Designing a minibinder against a radical SAM core domain protein

A phenylalanine juts from a helix of the target, a radical SAM core domain-containing protein from a marine sediment metagenome. The starting design, an 83-residue minibinder, gathers side chains around this ring and pairs its third strand with a nearby target strand. All structures and binding outcomes here are computed, not measured.

Target sequence: MGGGEPTMQHEFVTEFLKKCKQQYIHTAIETCGYVKWEHLEKLLEYLDLVHFDIKHMDALVHKELTGVSNELILENARRVSTIHPMIIRIPVVPGYNDSDDNILATARFATELGENLNRIDLLPYHKFGSQTYARIGKAYKLEDVEPPSDGPMKRLQEIVESCGVRAQIGG

Starting binder: SDTIEVLSSEPVIFPRPDDGVLRITQARLRRHPADGGTPTDYRSVLVSFLPADIFNPEVPPDRPLIPPDKRRRAYELLEELAQ

Structure prediction before any mutation:
Amino acid sequence: MGGGEPTMQHEFVTEFLKKCKQQYIHTAIETCGYVKWEHLEKLLEYLDLVHFDIKHMDALVHKELTGVSNELILENARRVSTIHPMIIRIPVVPGYNDSDDNILATARFATELGENLNRIDLLPYHKFGSQTYARIGKAYKLEDVEPPSDGPMKRLQEIVESCGVRAQIGG
Amino acid sequence: SDTIEVLSSEPVIFPRPDDGVLRITQARLRRHPADGGTPTDYRSVLVSFLPADIFNPEVPPDRPLIPPDKRRRAYELLEELAQ
Repeated sequence: MGGGEPTMQHEFVTEFLKKCKQQYIHTAIETCGYVKWEHLEKLLEYLDLVHFDIKHMDALVHKELTGVSNELILENARRVSTIHPMIIRIPVVPGYNDSDDNILATARFATELGENLNRIDLLPYHKFGSQTYARIGKAYKLEDVEPPSDGPMKRLQEIVESCGVRAQIGG
Repeated sequence: SDTIEVLSSEPVIFPRPDDGVLRITQARLRRHPADGGTPTDYRSVLVSFLPADIFNPEVPPDRPLIPPDKRRRAYELLEELAQ
């Protein structure tokens, strides 16, 4: 393919996903949603499922933690939910985003997204080890190994479920 | 719920400006229906935009430079997966 480079990550990802769909391959994305809607909308054409990270519902807290407000992220989640299946992921980091209030606010936001919101995945955050290899191998094997039945993660799952939203510990 | 078994998985990892990664994971999966029906195999691609730490600054995916060798490797794996 001629002359110009695909110089942007979103251009490459869009073209790659398009090729996947041409081969009838299932496609999914994991994103924090901090992206221009026009780029995300174009990706959706070639996606079967969207995993959408929400790190904190309070805009000021989100900015303190991540450097940006969550306003664009939440608006993008709402827009995705009107046209595409999605899963919300909460990467749970103790002491940072695991307050009952924040988890409840996230679950209430999920109810606003309607039938396209499949569930909330509560992910115990792991700071150590390579995301690449640990996630692929460990995610499958960890799906067979439940956390201890008493613990902060089970409590958070119960909070989400109290809003009528399906919740899963792990991915 | 249906369960998913990973039959094979091959990631390709691209650098991001925030010291995180763009990861394209190409896998062969088996879905086991919750009702005990016949499992089905399918091919899957997952694209992940991952910061080095979840609380690093958010970086949009409109940043430049996808290394050519990583792109080539991703397409090679796609050809294998498509078979």

That phenylalanine is target F12. Each variant makes substitutions in the baseline, the best binder so far, and is compared with it.

How does L46M with L50E rate as a change to binding? Harmful, by prediction, so the baseline stays. On the binder's third strand, M46 keeps the leucine's contacts with target A28, I29 and E30 and adds H51. Binder L50 only grazes target E30, but a glutamate there brings like charges together, a plausible source of the loss.

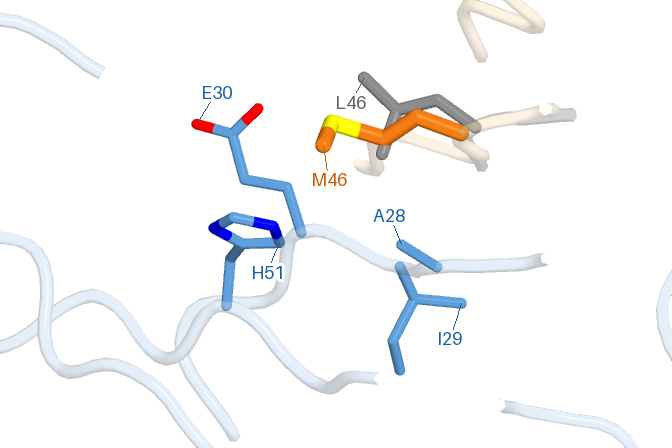
L46M beside target A28, I29, E30 and H51, with the old side chain gray, the new one orange and target residues blue. Here and below, any dashes link polar atoms that lie close in one sampled model; the discussion ignores those that don't recur across predictions.

Is P61A with P64S a good or bad idea for binding? Good: predicted affinity rises, and this becomes the baseline. In the binder's first helix, position 61 gives up a backbone hydrogen bond with target H10 and packing against V35. Position 64, previously at the fringe, now rests against target Q9 and bonds to its backbone, while binder R16 also bonds to Q9. Serine has the backbone NH that proline lacks, which may help, though neither substitution is tested alone.

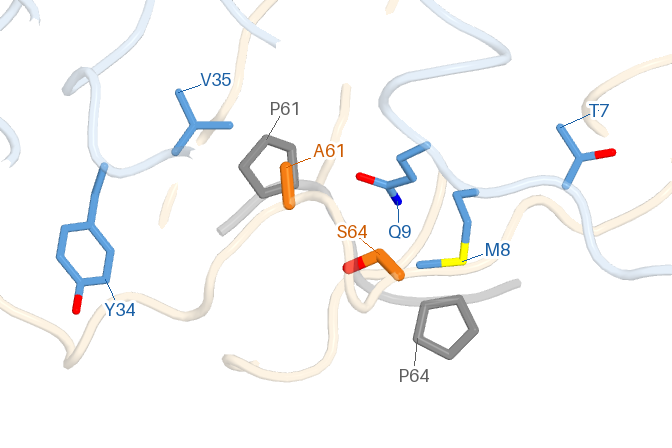
P61A and P64S with target T7, M8, Q9, Y34 and V35.

Where does R43L with D62A land relative to the baseline? Far below it in predicted binding. On the third strand, L43 keeps the backbone pairing with target H26 but loses arginine's hydrogen bond to Q23. In the first helix, A62 forfeits a salt bridge to target K36 and contact with H39. Losing that charge pair may matter, as may placing a greasy leucine at a polar position.

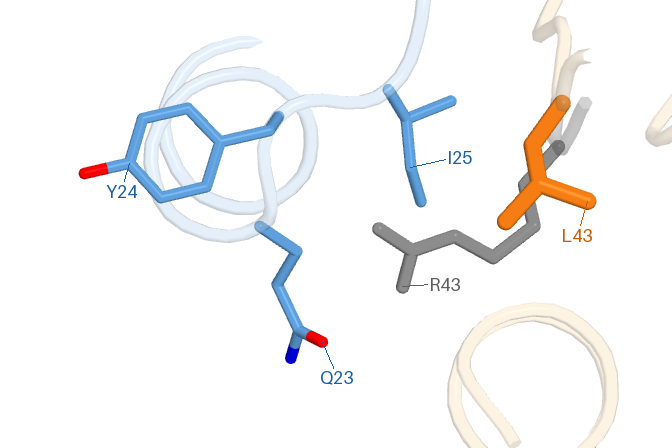
R43L with target Q23, Y24 and I25.

Would a variant with P57Y and R71Y outcompete the baseline? No, it is predicted to lose heavily. Binder loop residue 57 goes from brushing target T66 to having no stable partner. In the second helix, R71 lies against target F12 and bonds to T7, whereas tyrosine bonds to target E5. The binder shifts, and its F14 and I24 also leave F12, so uncovering that ring may explain the damage.

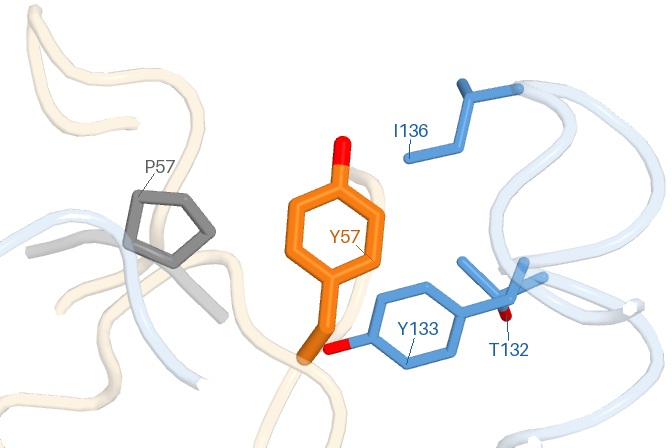
P57Y with target T132, Y133 and I136, the old binder overlaid on the new pose.

If I introduce I24W and F55W, does binding go down? Yes, predicted binding drops sharply. On the second strand, W24 still meets target F12 and F16. In the binder's loop, however, F55 nestles among target residues including L65, V93 and Y96, while W55 finds no lasting contact and the binder moves. Either tryptophan could be too bulky for the original fit.

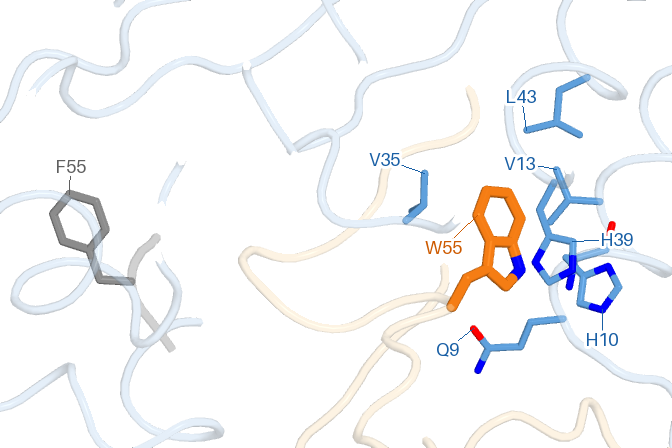
F55W with target Q9, H10, V13, V35, H39 and L43, the old binder overlaid on the new pose.

Can I order F55L with Y75R without worrying about losing binding? No, binding is expected to drop. The loop's L55 still reaches target K55, L65, V93 and Y96 but lets go of K141 and L142. On the second helix, R75 abandons the tyrosine's packing against target F12, F16 and K19, and the binder repositions. Thinner packing in both places may add up to the loss.

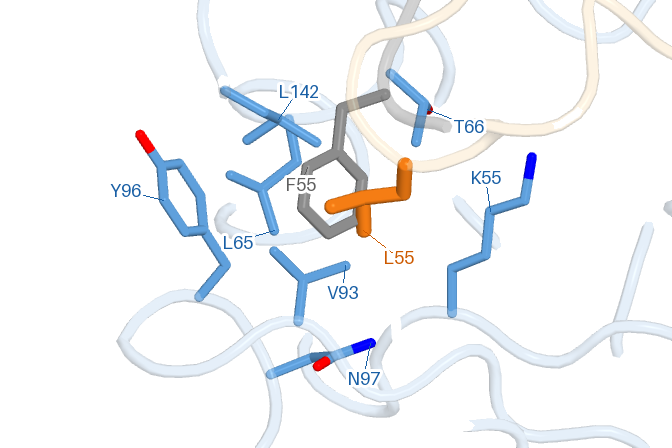
F55L among target K55, L65, V93, Y96 and L142.

How should P60V with I66W be rated? Very harmful, the prediction says. Position 60 in the first helix trades target Y34 for V35. In the following loop, W66 keeps the isoleucine's contacts with target Q9 and F12 but loses its backbone bond to T7. Binder F14 and R16 also lose their holds on target F12 and Q9, respectively, suggesting that the pair disturbs the fit around this helix.

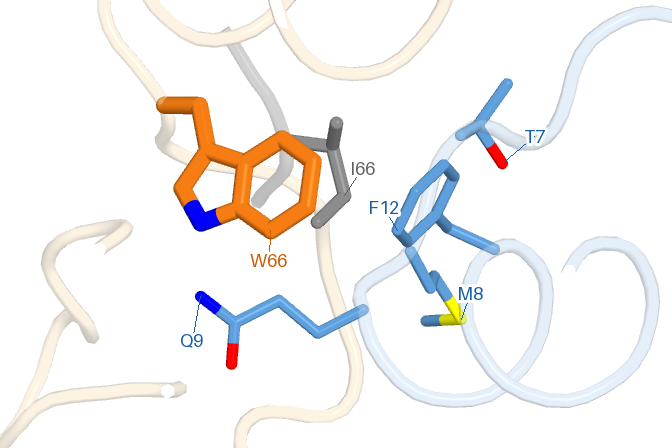
I66W with target T7, M8, Q9 and F12.

Are D19F and A74F together a good or bad idea? Bad: modelled binding falls steeply. On the second strand, D19 only skims target K138, and phenylalanine finds no steady partner. On the second helix, F74 adds target F12 to alanine's contact with F16, yet the binder shifts and its F14 leaves F12. A large ring may crowd this patch, although the lost aspartate could also contribute.

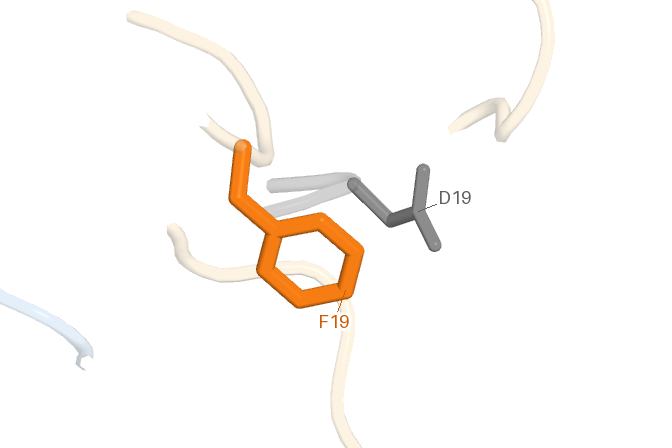
D19F with the old binder overlaid on the new pose and no target residue near enough to draw.

Where does Q26L with K70P land against the baseline? Above it in predicted binding, so both substitutions are carried forward. On the second strand, L26 touches target F16 less than glutamine does, and position 70 in the second helix has no stable target contact before or after. These local contacts do not explain the gain. The benefit may be indirect: the binder resettles, its F49 reaching target V13 and L43 and its D53 forming a salt bridge with target K55, though some other contacts lapse.

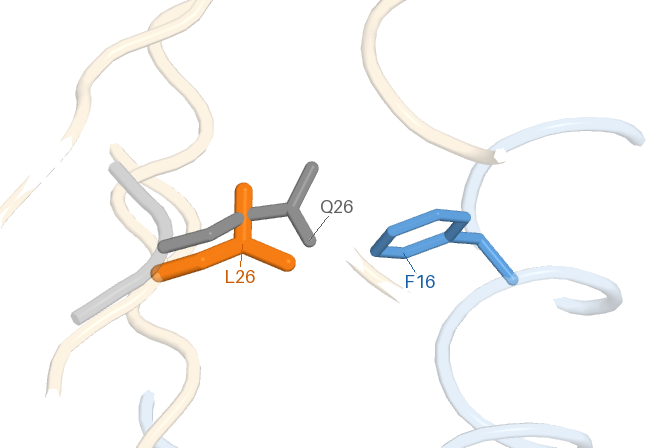
Q26L beside target F16.

Would R16F with R43Q outcompete this baseline? Plausibly not; they are predicted to be evenly matched, and the baseline stays. On the first strand, F16 of the binder meets target Q9 and H10, where arginine by now has no steady contact. Binder Q43 loses the hydrogen bond to target Q23 but keeps the packing against I25 and backbone pairing with H26. That side-chain bond seems dispensable, unless the new ring compensates.

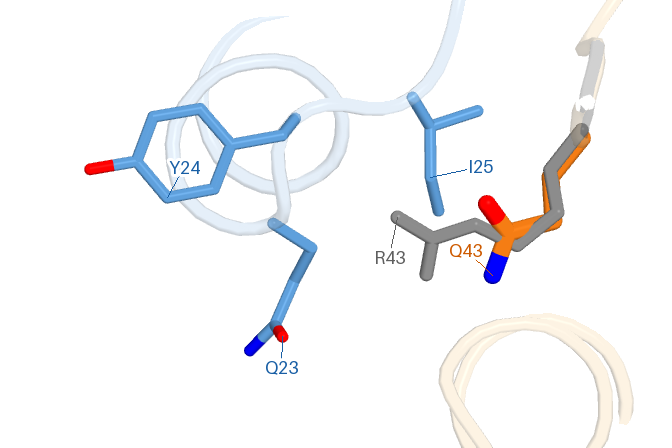
R43Q with target Q23, Y24 and I25.

Does binding go down if I introduce V45A and I54M? No, it is computed to hold steady. On the third strand, A45 loses valine's contacts with target C20 and I25 while keeping the backbone bonds to H26 and A28. In the loop, M54 extends beyond target Y96 to L65 and V93. The loss and gain may cancel, or both may be minor.

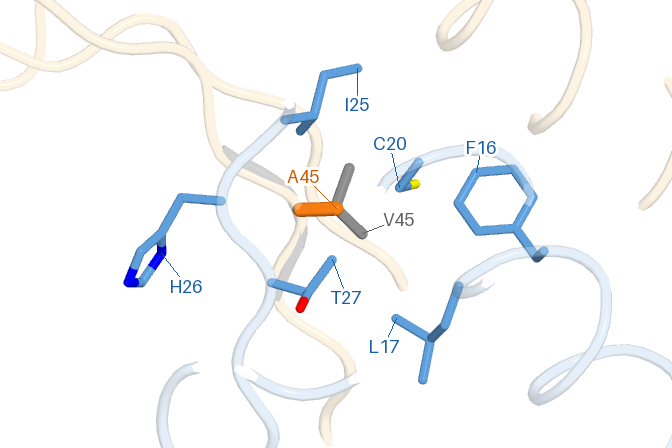
V45A with target F16, L17, C20, I25, H26 and T27.

Is it safe for binding to order Y42F with A74V? Yes, binding is expected to hold, though neither substitution is kept. On the third strand, F42 leans on target H26 just as tyrosine does, so the hydroxyl appears unnecessary. On the second helix, V74 touches target F12 as well as F16, while binder I24 loses F12. A modest increase in size seems tolerable here, in contrast to the variant carrying A74F.

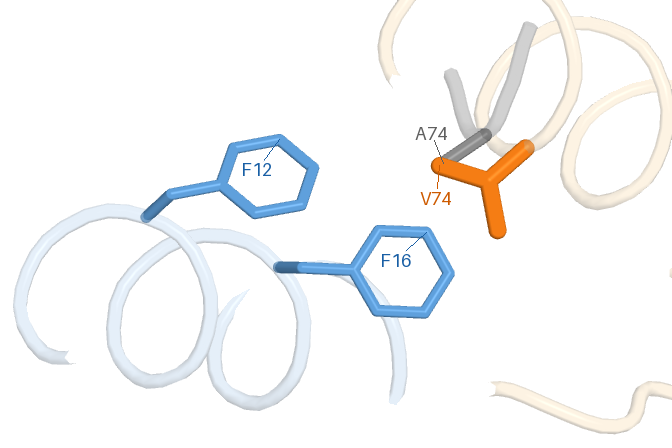
A74V with target F12 and F16.

How does F49L with Y75R rate? Neutral, most likely, going by the prediction. On the third strand, L49 keeps the backbone bond to target E30 but exchanges V13, I29 and L43 for T31. Binder R75 again loses the tyrosine's packing and now sits near the like charge of target K19. New links, from binder R23 to target E30 and binder S1 to target Q168, may compensate. Y75R therefore need not bring a predicted loss, and cannot simply be blamed for its earlier result with F55L.

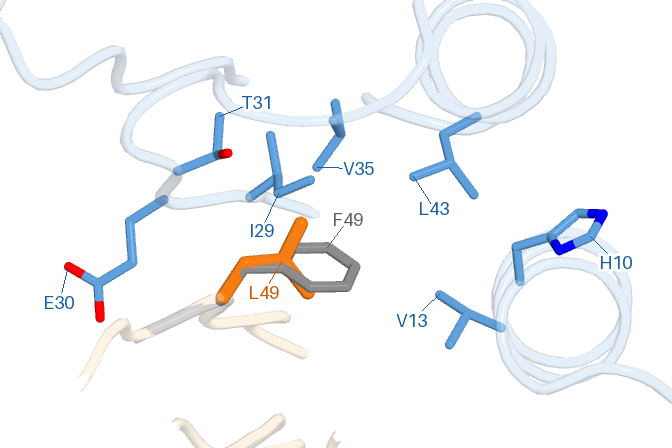
F49L with target V13, I29, E30, T31 and L43.

Is I24M with L46K a good idea or a bad one? Neither, really; predicted binding holds steady. On the second strand, M24 keeps target F12 and F16 and adds V13, which binder L22 and F49 release. On the third strand, K46 gives up target I29 but forms a salt bridge with E30. Lysine suits that acidic neighbor, yet the exchanges appear to balance.

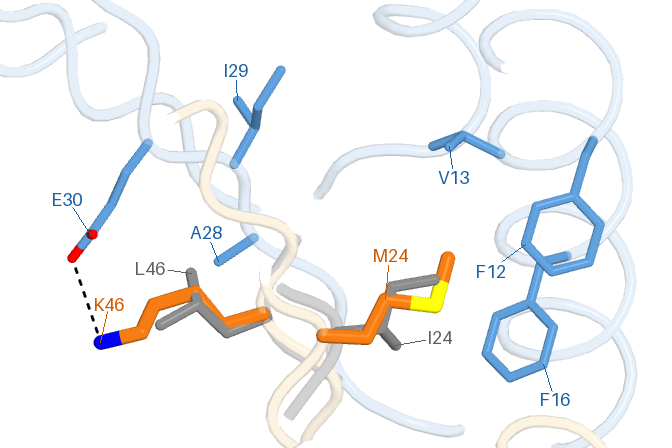
L46K and I24M with target F12, V13, F16, A28, I29 and E30.

Where does F49Y with I54A stand relative to the baseline? On par in predicted binding. Binder Y49 retains target I29 and the backbone bond to E30 but loses V13 and L43. In the loop, A54 leaves target Y96 and only grazes L65 and Y125. Binder V47 and R71 pick up target I29 and T7, respectively, and a large side chain at 54 does not seem essential.

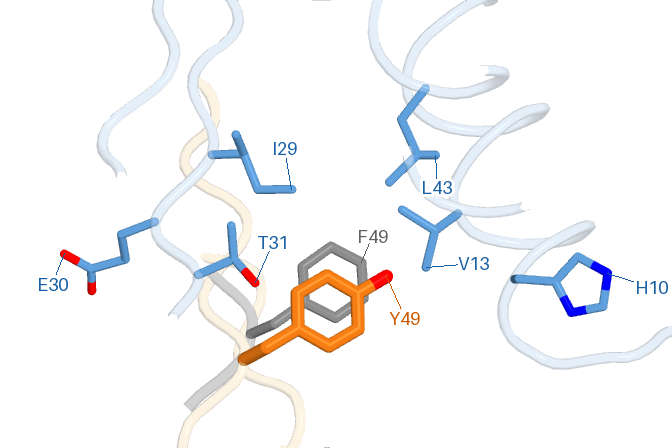
F49Y with target H10, V13, I29, E30, T31 and L43.

Would L22M with P57N beat the baseline to the target? Probably not; the predictions are about level, so the baseline stays. On the second strand, M22 reaches target Q9 and F12 in addition to leucine's partner, V13. Loop position 57 loses a faint touch on target H126. Wider contact evidently does not guarantee better predicted binding.

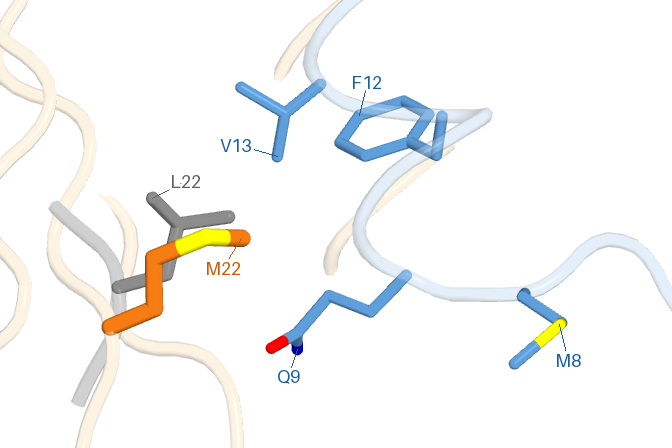
L22M with target M8, Q9, F12 and V13.

The best design overall carries Q26L, P61A, P64S and K70P. Its predicted binding is far better than that of the starting binder, and its interface is modelled with confidence.

Final binder: SDTIEVLSSEPVIFPRPDDGVLRITLARLRRHPADGGTPTDYRSVLVSFLPADIFNPEVPADRSLIPPDPRRRAYELLEELAQ

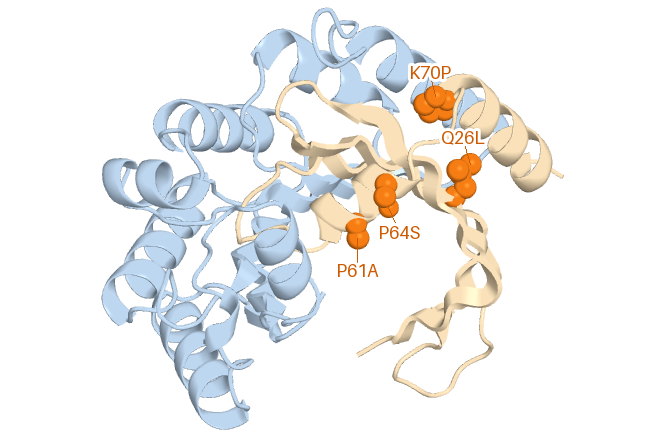
The whole final complex, with the target pale blue, the binder pale orange and the side chains changed by Q26L, P61A, P64S and K70P as orange spheres.

The predictions favor a binder whose positions 43, 45, 47 and 49 pair through the backbone with target H26, A28 and E30. Side chains there have some latitude, with nonpolar residues at 45, 47 and 49 and arginine or glutamine at 43. Target F12 and F16 are covered by hydrophobic binder residues at 14, 24 and 78, a small one at 74, R71 and the apparently replaceable Y75. In the binder's loop, phenylalanine is favored at 55, against target L65, P91 and V93, and an aspartate at 53 complements target K55.

Because the substitutions come in pairs, the cautions are inferences. The predictions favor avoiding an acid beside target E30, tryptophan at binder positions 24, 55 and 66, and new aromatic rings at 71 and 74. They reward changes at the margins of the interface that leave the paired strand in place and the target's phenylalanines covered.